The starting design is an 84-residue minibinder that lays two helices against a mostly helical stretch of its target, ORF5 from Enterobacterales.

Target sequence: MACIDPTQLNKLRNLLDELSDTQATNAIYFSWGNTHQQIADMRNVTPVSVRKSLEEARKKMGLNSLDSLRSVVTTRVQVHIWLACSQLSMSCLQNQ

Starting design: NPKIEAIEAKIKMIEKMIKMFKKQVKYILKVMKKLKKNKKVDKKDKKKELKFLREQIKILKILIDDAEDQKEKFEILKEKLEKA

Backbone model:
Amino acid sequence: MACIDPTQLNKLRNLLDELSDTQATNAIYFSWGNTHQQIADMRNVTPVSVRKSLEEARKKMGLNSLDSLRSVVTTRVQVHIWLACSQLSMSCLQNQ
Amino acid sequence: NPKIEAIEAKIKMIEKMIKMFKKQVKYILKVMKKLKKNKKVDKKDKKKELKFLREQIKILKILIDDAEDQKEKFEILKEKLEKA
């Protein structure tokens, strides 16, 4: 999942309203398992800039590690995806 | 049967999501273990973050239970269509 549709990315950024748009974008890509270099390449910025952005996100969320940041972001994204998926599945079951 | 094939695809999708949630629980447990061992983090901050991480695990377990329930509903529907 190297690139995501801009509309879906905007919805995911809204899950992280503590963060700026840039910070949320970097954190989401980070939660998907991308390295700082991979995120930098995808966003055409430096890896140092990505690292600083993730550290600021960590501080804004009151967390002590980037591992904790990844866990928070991943969980919020997974909740969102399941809720969307679950609503579609329930609609299918009701129509049967 | 196209309807049965679509249901089977949904079941497989749900199974993949359950695996994903379980992997995330395991990851959070590893993060908690590292945090407990980190002497540089103040005890009060450590307790606060550990409580926060435990709440994430509770959320993921609810998702797993919900996903398993929906998987079962699709399996029952598949059986009904196969017998029709």

Every structure and outcome here is a computed prediction, with no experimental check behind it. Residues belong to the binder unless marked as the target's.

At one end of the interface, Tyr27 and Lys34 meet target Asp67, while Glu49 hydrogen-bonds to target Asn64 and Ser68. In the middle, Gln24 and Gln56 hydrogen-bond to target Thr75. Further along, Met17, Phe21 and Leu63 gather around target Trp82. Each mutant is built from, and compared with, the best design so far, called the template.

Q: Will the target be bound less tightly after Val41→Asn and Gln56→Thr?

A: Yes, far less tightly, the prediction says. Val41 rested against target Asn64, and Gln56 touched target Val72 while hydrogen-bonding to target Thr75. The mutant cannot be placed reliably on the target. Threonine may be too short to do glutamine's job, but either substitution could be responsible. The template stays.

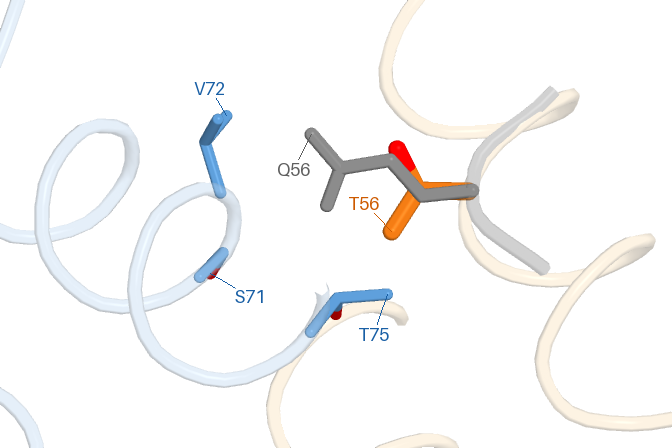
Gln56→Thr beside target Ser71, Val72 and Thr75, with the old side chain gray, the new one orange and target residues blue. Dashes in these pictures mark polar contacts in a single prediction; a bond that most other predictions lack is treated as absent in the text.

Q: Is binding gained or reduced with Met17→Phe and Leu63→Ala?

A: Predicted binding is gained, and this mutant becomes the template. Phe17 keeps methionine's contacts with target Ile81, Trp82 and Cys85. Ala63 largely withdraws from target Val79 and Trp82, which pick up Ile59 and Ile14, respectively. A rigid ring may suit this hydrophobic patch, with alanine making room nearby, though their effects cannot be separated.

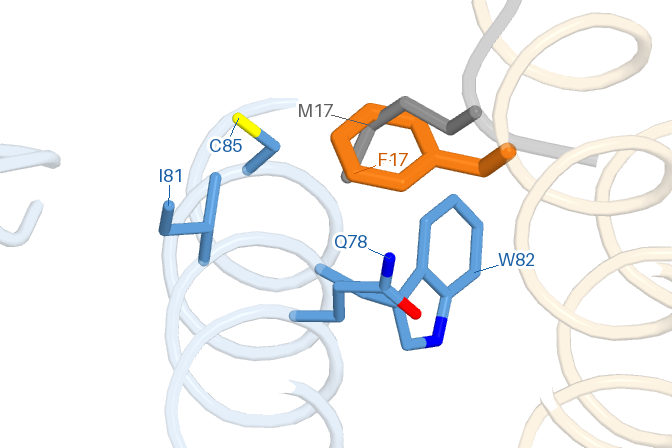
Met17→Phe with target Gln78, Ile81, Trp82 and Cys85.

Q: What happens to binding if we go with Phe21→Glu and Val41→Ala?

A: It is predicted to get much weaker, so neither is kept. Phe21 lay against target Gln78, Val79 and Trp82, and Val41 against target Asn64. No trustworthy arrangement emerges for the mutant. Burying a charge in a greasy patch is a plausible cause, although trimming Val41 may contribute.

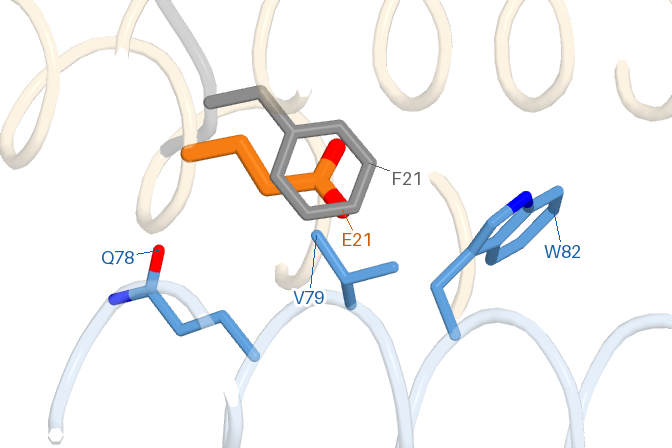
Phe21→Glu with target Gln78, Val79 and Trp82.

Q: Do Gln24→Ile and Leu60→Phe impair binding to the target?

A: Yes, modelled binding is severely impaired, and the template stands. Gln24 hydrogen-bonded to target Thr75 and the backbone of target Ser71, which isoleucine's side chain cannot do. Phenylalanine might also crowd target Thr75, where Leu60 sat. The mutant's position is too uncertain to check either idea.

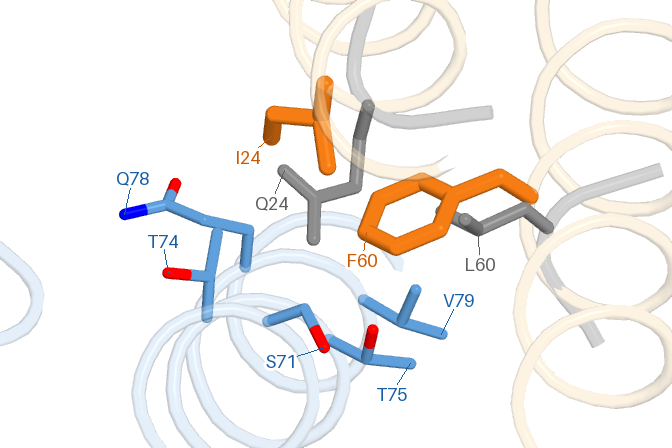
Gln24→Ile and Leu60→Phe with target Ser71, Thr74, Thr75, Gln78 and Val79.

Q: Is Phe21→Arg with Leu53→His an upgrade?

A: No, it is a predicted downgrade and is set aside. His53 settles against target Ser68, which leucine only grazed. Arg21 keeps target Gln78 but loses target Val79 and Trp82, and neighbouring Phe17 leaves target Ile81 and Cys85. A disrupted hydrophobic cluster seems the likelier explanation, without clearing His53.

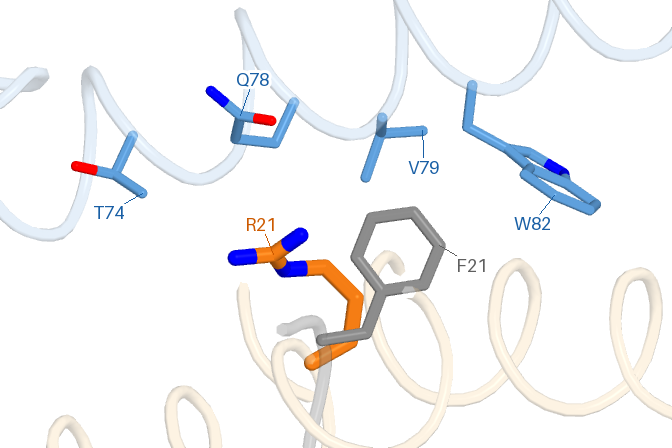
Phe21→Arg with target Thr74, Gln78, Val79 and Trp82.

Q: Will the target be held less tightly after Lys10→His?

A: No, it is expected to be held about equally tightly. Lysine hardly reached target Ser89, whereas histidine sits against it and forms a hydrogen bond. That bond may do little more than replace one with water. The template keeps lysine.

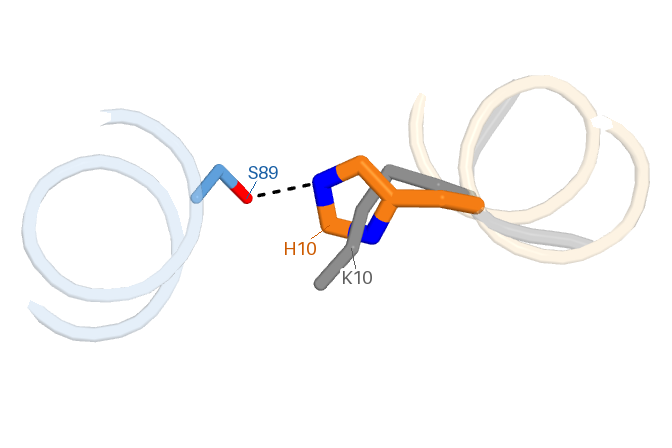
Lys10→His with target Ser89.

Q: Is binding gained or reduced with Gln70→Leu?

A: Gained, by the prediction, and Leu70 joins the template. Both side chains contact target Trp82, Ser86 and Met90, but leucine is probably easier to bury between tryptophan and methionine than a polar amide is. Nearby, Lys73 gains contact with target Leu93, while Asp66 gives up its hydrogen bond to target Trp82.

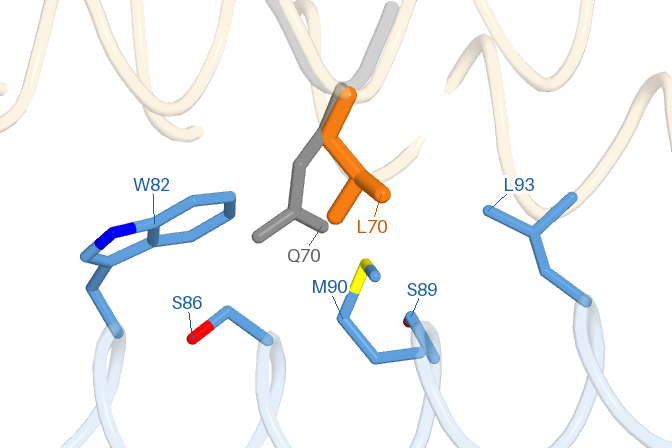
Gln70→Leu with target Trp82, Ser86, Ser89, Met90 and Leu93.

Q: What happens to binding with Lys10→His and Leu60→Asn together?

A: Computed binding improves, and both are carried forward. His10 hydrogen-bonds to target Ser89 and touches target Cys92, residues that lysine only brushed. Asn60 replaces leucine's packing against target Thr75 with a hydrogen bond, a natural match for a hydroxyl. Since His10 alone made little difference on an earlier template, the gain may come from Asn60 or from the combination.

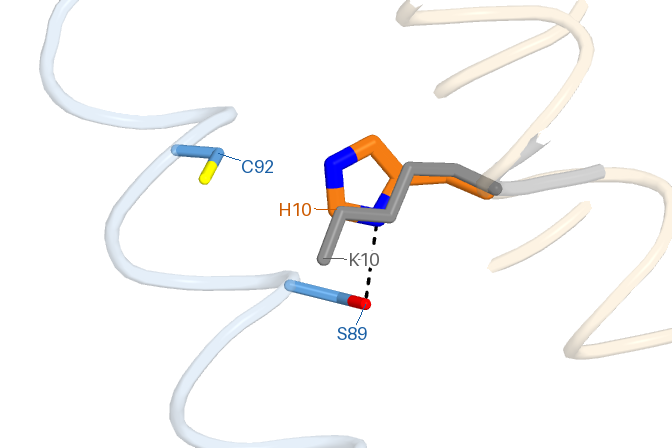
Lys10→His with target Ser89 and Cys92.

Q: Does Phe52→Val impair binding?

A: No, predicted binding is left essentially intact. The smaller valine nearly loses touch with target Leu63 and Val72, while Glu49 adds packing against target Ser68. The ring's contacts appear dispensable or compensated for. With no clear gain, Phe52 stays.

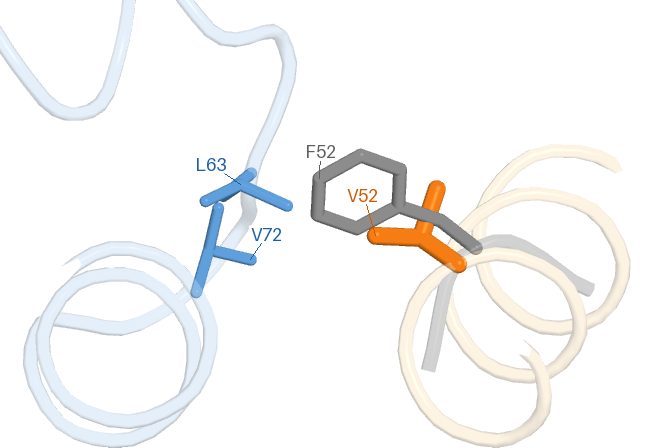
Phe52→Val with target Leu63 and Val72.

Q: Is Val31→Gln with Leu77→Phe an upgrade?

A: No, it is computed to be a downgrade, and the template holds. Phe77 meets target Leu93 and Gln96, as leucine did. Where valine simply leaned on target Asp67 and Ser68, Gln31 hydrogen-bonds to the target's Asp67 backbone, Ser68 and Ser71. However, Tyr27 loses its own bond to that backbone and its packing against target Arg70 and Ser71. The new bonds may come at a neighbour's expense, though neither substitution is tested alone.

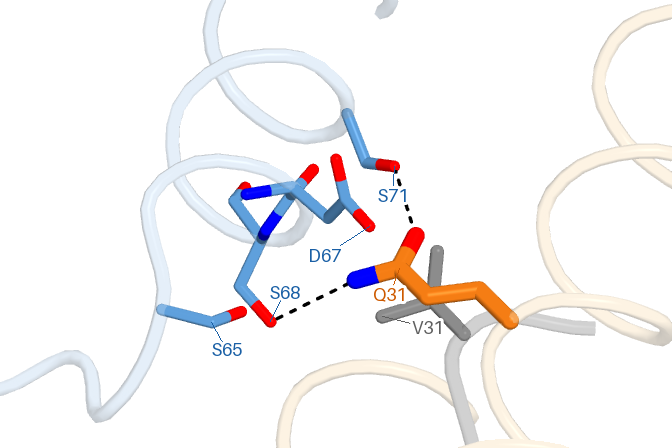
Val31→Gln with target Ser65, Asp67, Ser68 and Ser71.

Q: Will the target be bound less tightly after Ile28→Val and Glu49→Val?

A: Yes, much less tightly in the prediction, so both are dropped. Glu49 lay along target Leu63 and Asn64 and hydrogen-bonded to target Asn64 and Ser68. Val49 cannot make those bonds and only skims the target's loop, which Val41 also leaves. Val28 loses what was already a marginal contact, so the missing glutamate is the stronger suspect.

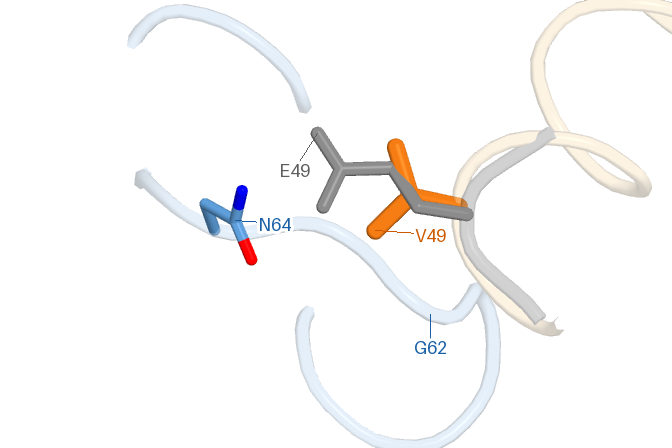
Glu49→Val with target Gly62 and Asn64, the old binder laid onto the new pose.

Q: Is binding gained or reduced with Ile28→Ala and Leu70→Tyr?

A: Modelled binding is sharply reduced, and the template is unchanged. Position 28 stays at the fringe of the interface. Leu70 touched target Ser86 and Met90, and tyrosine also reaches target Trp82, Ser89 and Leu93. Contacts shift elsewhere, with His10 leaving target Cys92 and Gln56 leaving target Val72. The bulky ring may disturb the fit, or alanine may remove support within the binder.

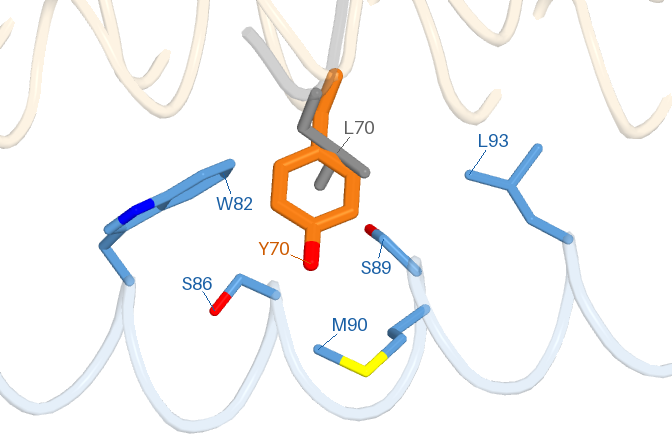
Leu70→Tyr with target Trp82, Ser86, Ser89, Met90 and Leu93.

Q: What happens to binding if we go with Tyr27→Trp?

A: It is expected to weaken, so Tyr27 remains. Tryptophan still lies against target Arg70 and Ser71 and touches target Asp67, but tyrosine's hydrogen bonds to that aspartate's side chain and backbone are gone. This suggests that the hydroxyl matters more here than a larger ring.

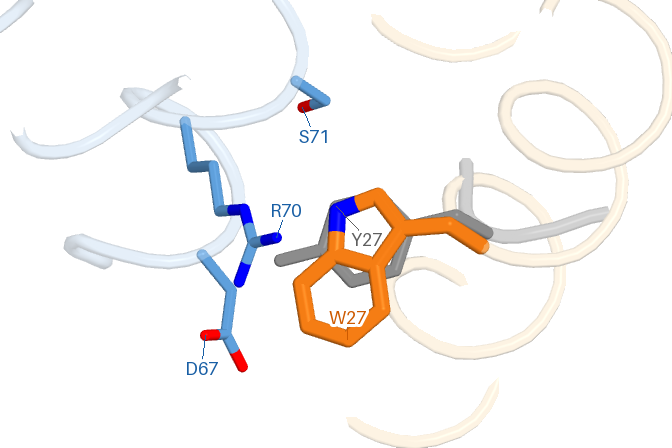
Tyr27→Trp with target Asp67, Arg70 and Ser71.

Q: Does Phe21→Tyr impair binding to the target?

A: Yes, predicted binding is badly impaired, and Phe21 stays. Tyrosine retains target Gln78 and Trp82 and even hydrogen-bonds to that glutamine's backbone, but it loses target Val79, as arginine did. The site seems to need a wholly nonpolar side chain, with even a hydroxyl costly to accommodate.

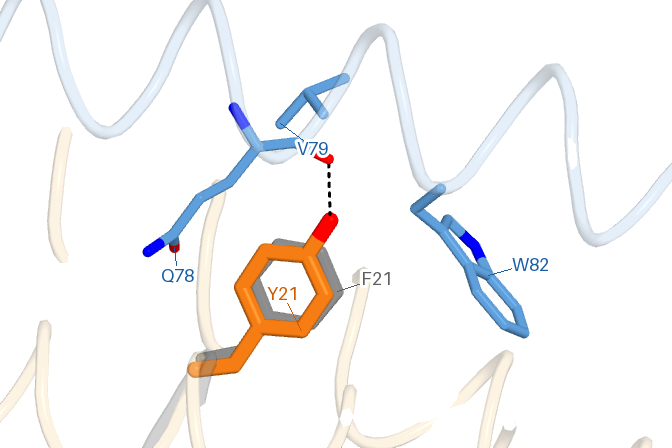
Phe21→Tyr with target Gln78, Val79 and Trp82.

Q: Is Leu53→Lys an upgrade?

A: No, it is a large predicted downgrade and is not kept. Leu53 rested on target Ser68, whereas lysine finds no lasting contact with the target, and Glu49 loses its packing against target Asn64. Leucine may help seat this end of the binder in a way that a flexible, charged side chain cannot.

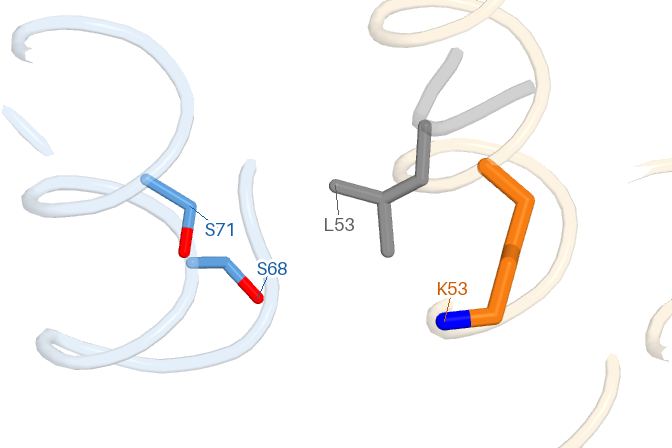
Leu53→Lys with target Ser68 and Ser71.

Q: Will the target be held less tightly after Met20→Phe and Leu70→Ile?

A: Yes, the computed grip is looser, and the template stands. Phe20 keeps methionine's contact with target Gln78 and adds target Thr74. Ile70 trades target Ser86 for target Trp82, while His10 and Met13 lose target Cys92 and Cys85, respectively. Isoleucine branches closer to the backbone than leucine and may fit less well, but Phe20 could share the blame.

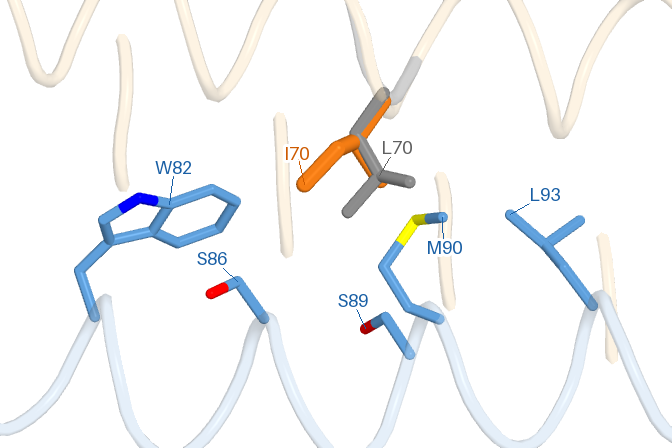
Leu70→Ile with target Trp82, Ser86, Ser89, Met90 and Leu93.

Q: Is binding gained or reduced with Val31→His and Leu70→Ile?

A: Greatly reduced, according to the prediction, so neither is adopted. Ile70 again swaps target Ser86 for target Trp82. His31 stays against target Asp67 and turns valine's packing on target Ser68 into a hydrogen bond, but Lys34 loses its salt bridge to target Asp67 and Tyr27 slips off target Ser71. As with glutamine, a larger polar residue at position 31 may unsettle its neighbours, though its share of the loss is unknown.

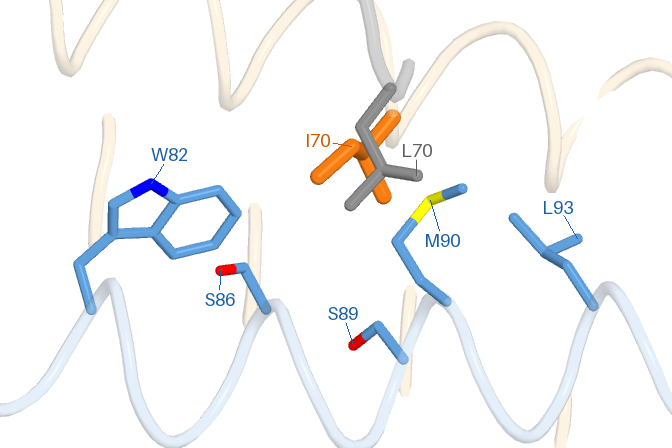
Leu70→Ile among target Trp82, Ser86, Ser89, Met90 and Leu93.

The best design overall carries Lys10→His, Met17→Phe, Leu60→Asn, Leu63→Ala and Gln70→Leu. It is predicted to bind far better than the starting design, with a confidently modelled interface.

Final design: NPKIEAIEAHIKMIEKFIKMFKKQVKYILKVMKKLKKNKKVDKKDKKKELKFLREQIKINKIAIDDAEDLKEKFEILKEKLEKA

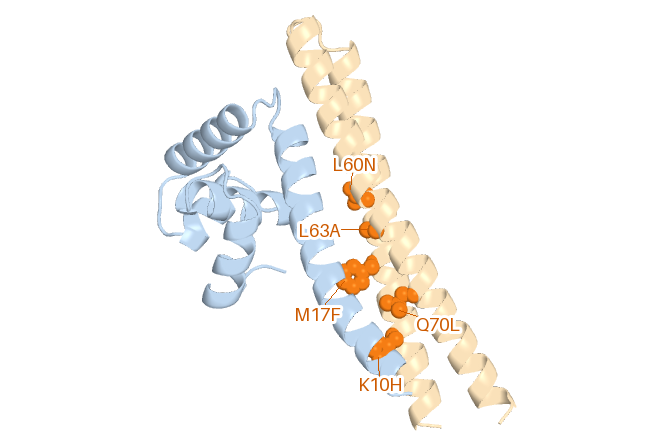
The whole final complex, with the target pale blue, the binder pale orange and side chains that differ from the start as orange spheres.

Around target Val79, Ile81, Trp82 and Met90, the predictions favor well-fitted hydrophobic side chains. The clearest cases are Phe21 and Leu70, while Phe17 and Ala63 are favored as a pair. Around target Asn64, Asp67 and Thr75, they favor well-placed polar partners: Tyr27 above all and, on less direct evidence, Gln24, Lys34, Glu49 and Asn60. Nonpolar Leu53 and compact Val31 appear to support that network. Position 52 tolerates valine, and position 10 accepts lysine or histidine.

The predictions argue against a polar or charged group at position 21, lysine at 53 and tryptophan at 27. Paired substitutions also caution against larger polar residues at 31 and isoleucine or tyrosine at 70. Above all, they favor preserving the surrounding fit, since several mutants add a hydrogen bond or a broader contact and still fare worse.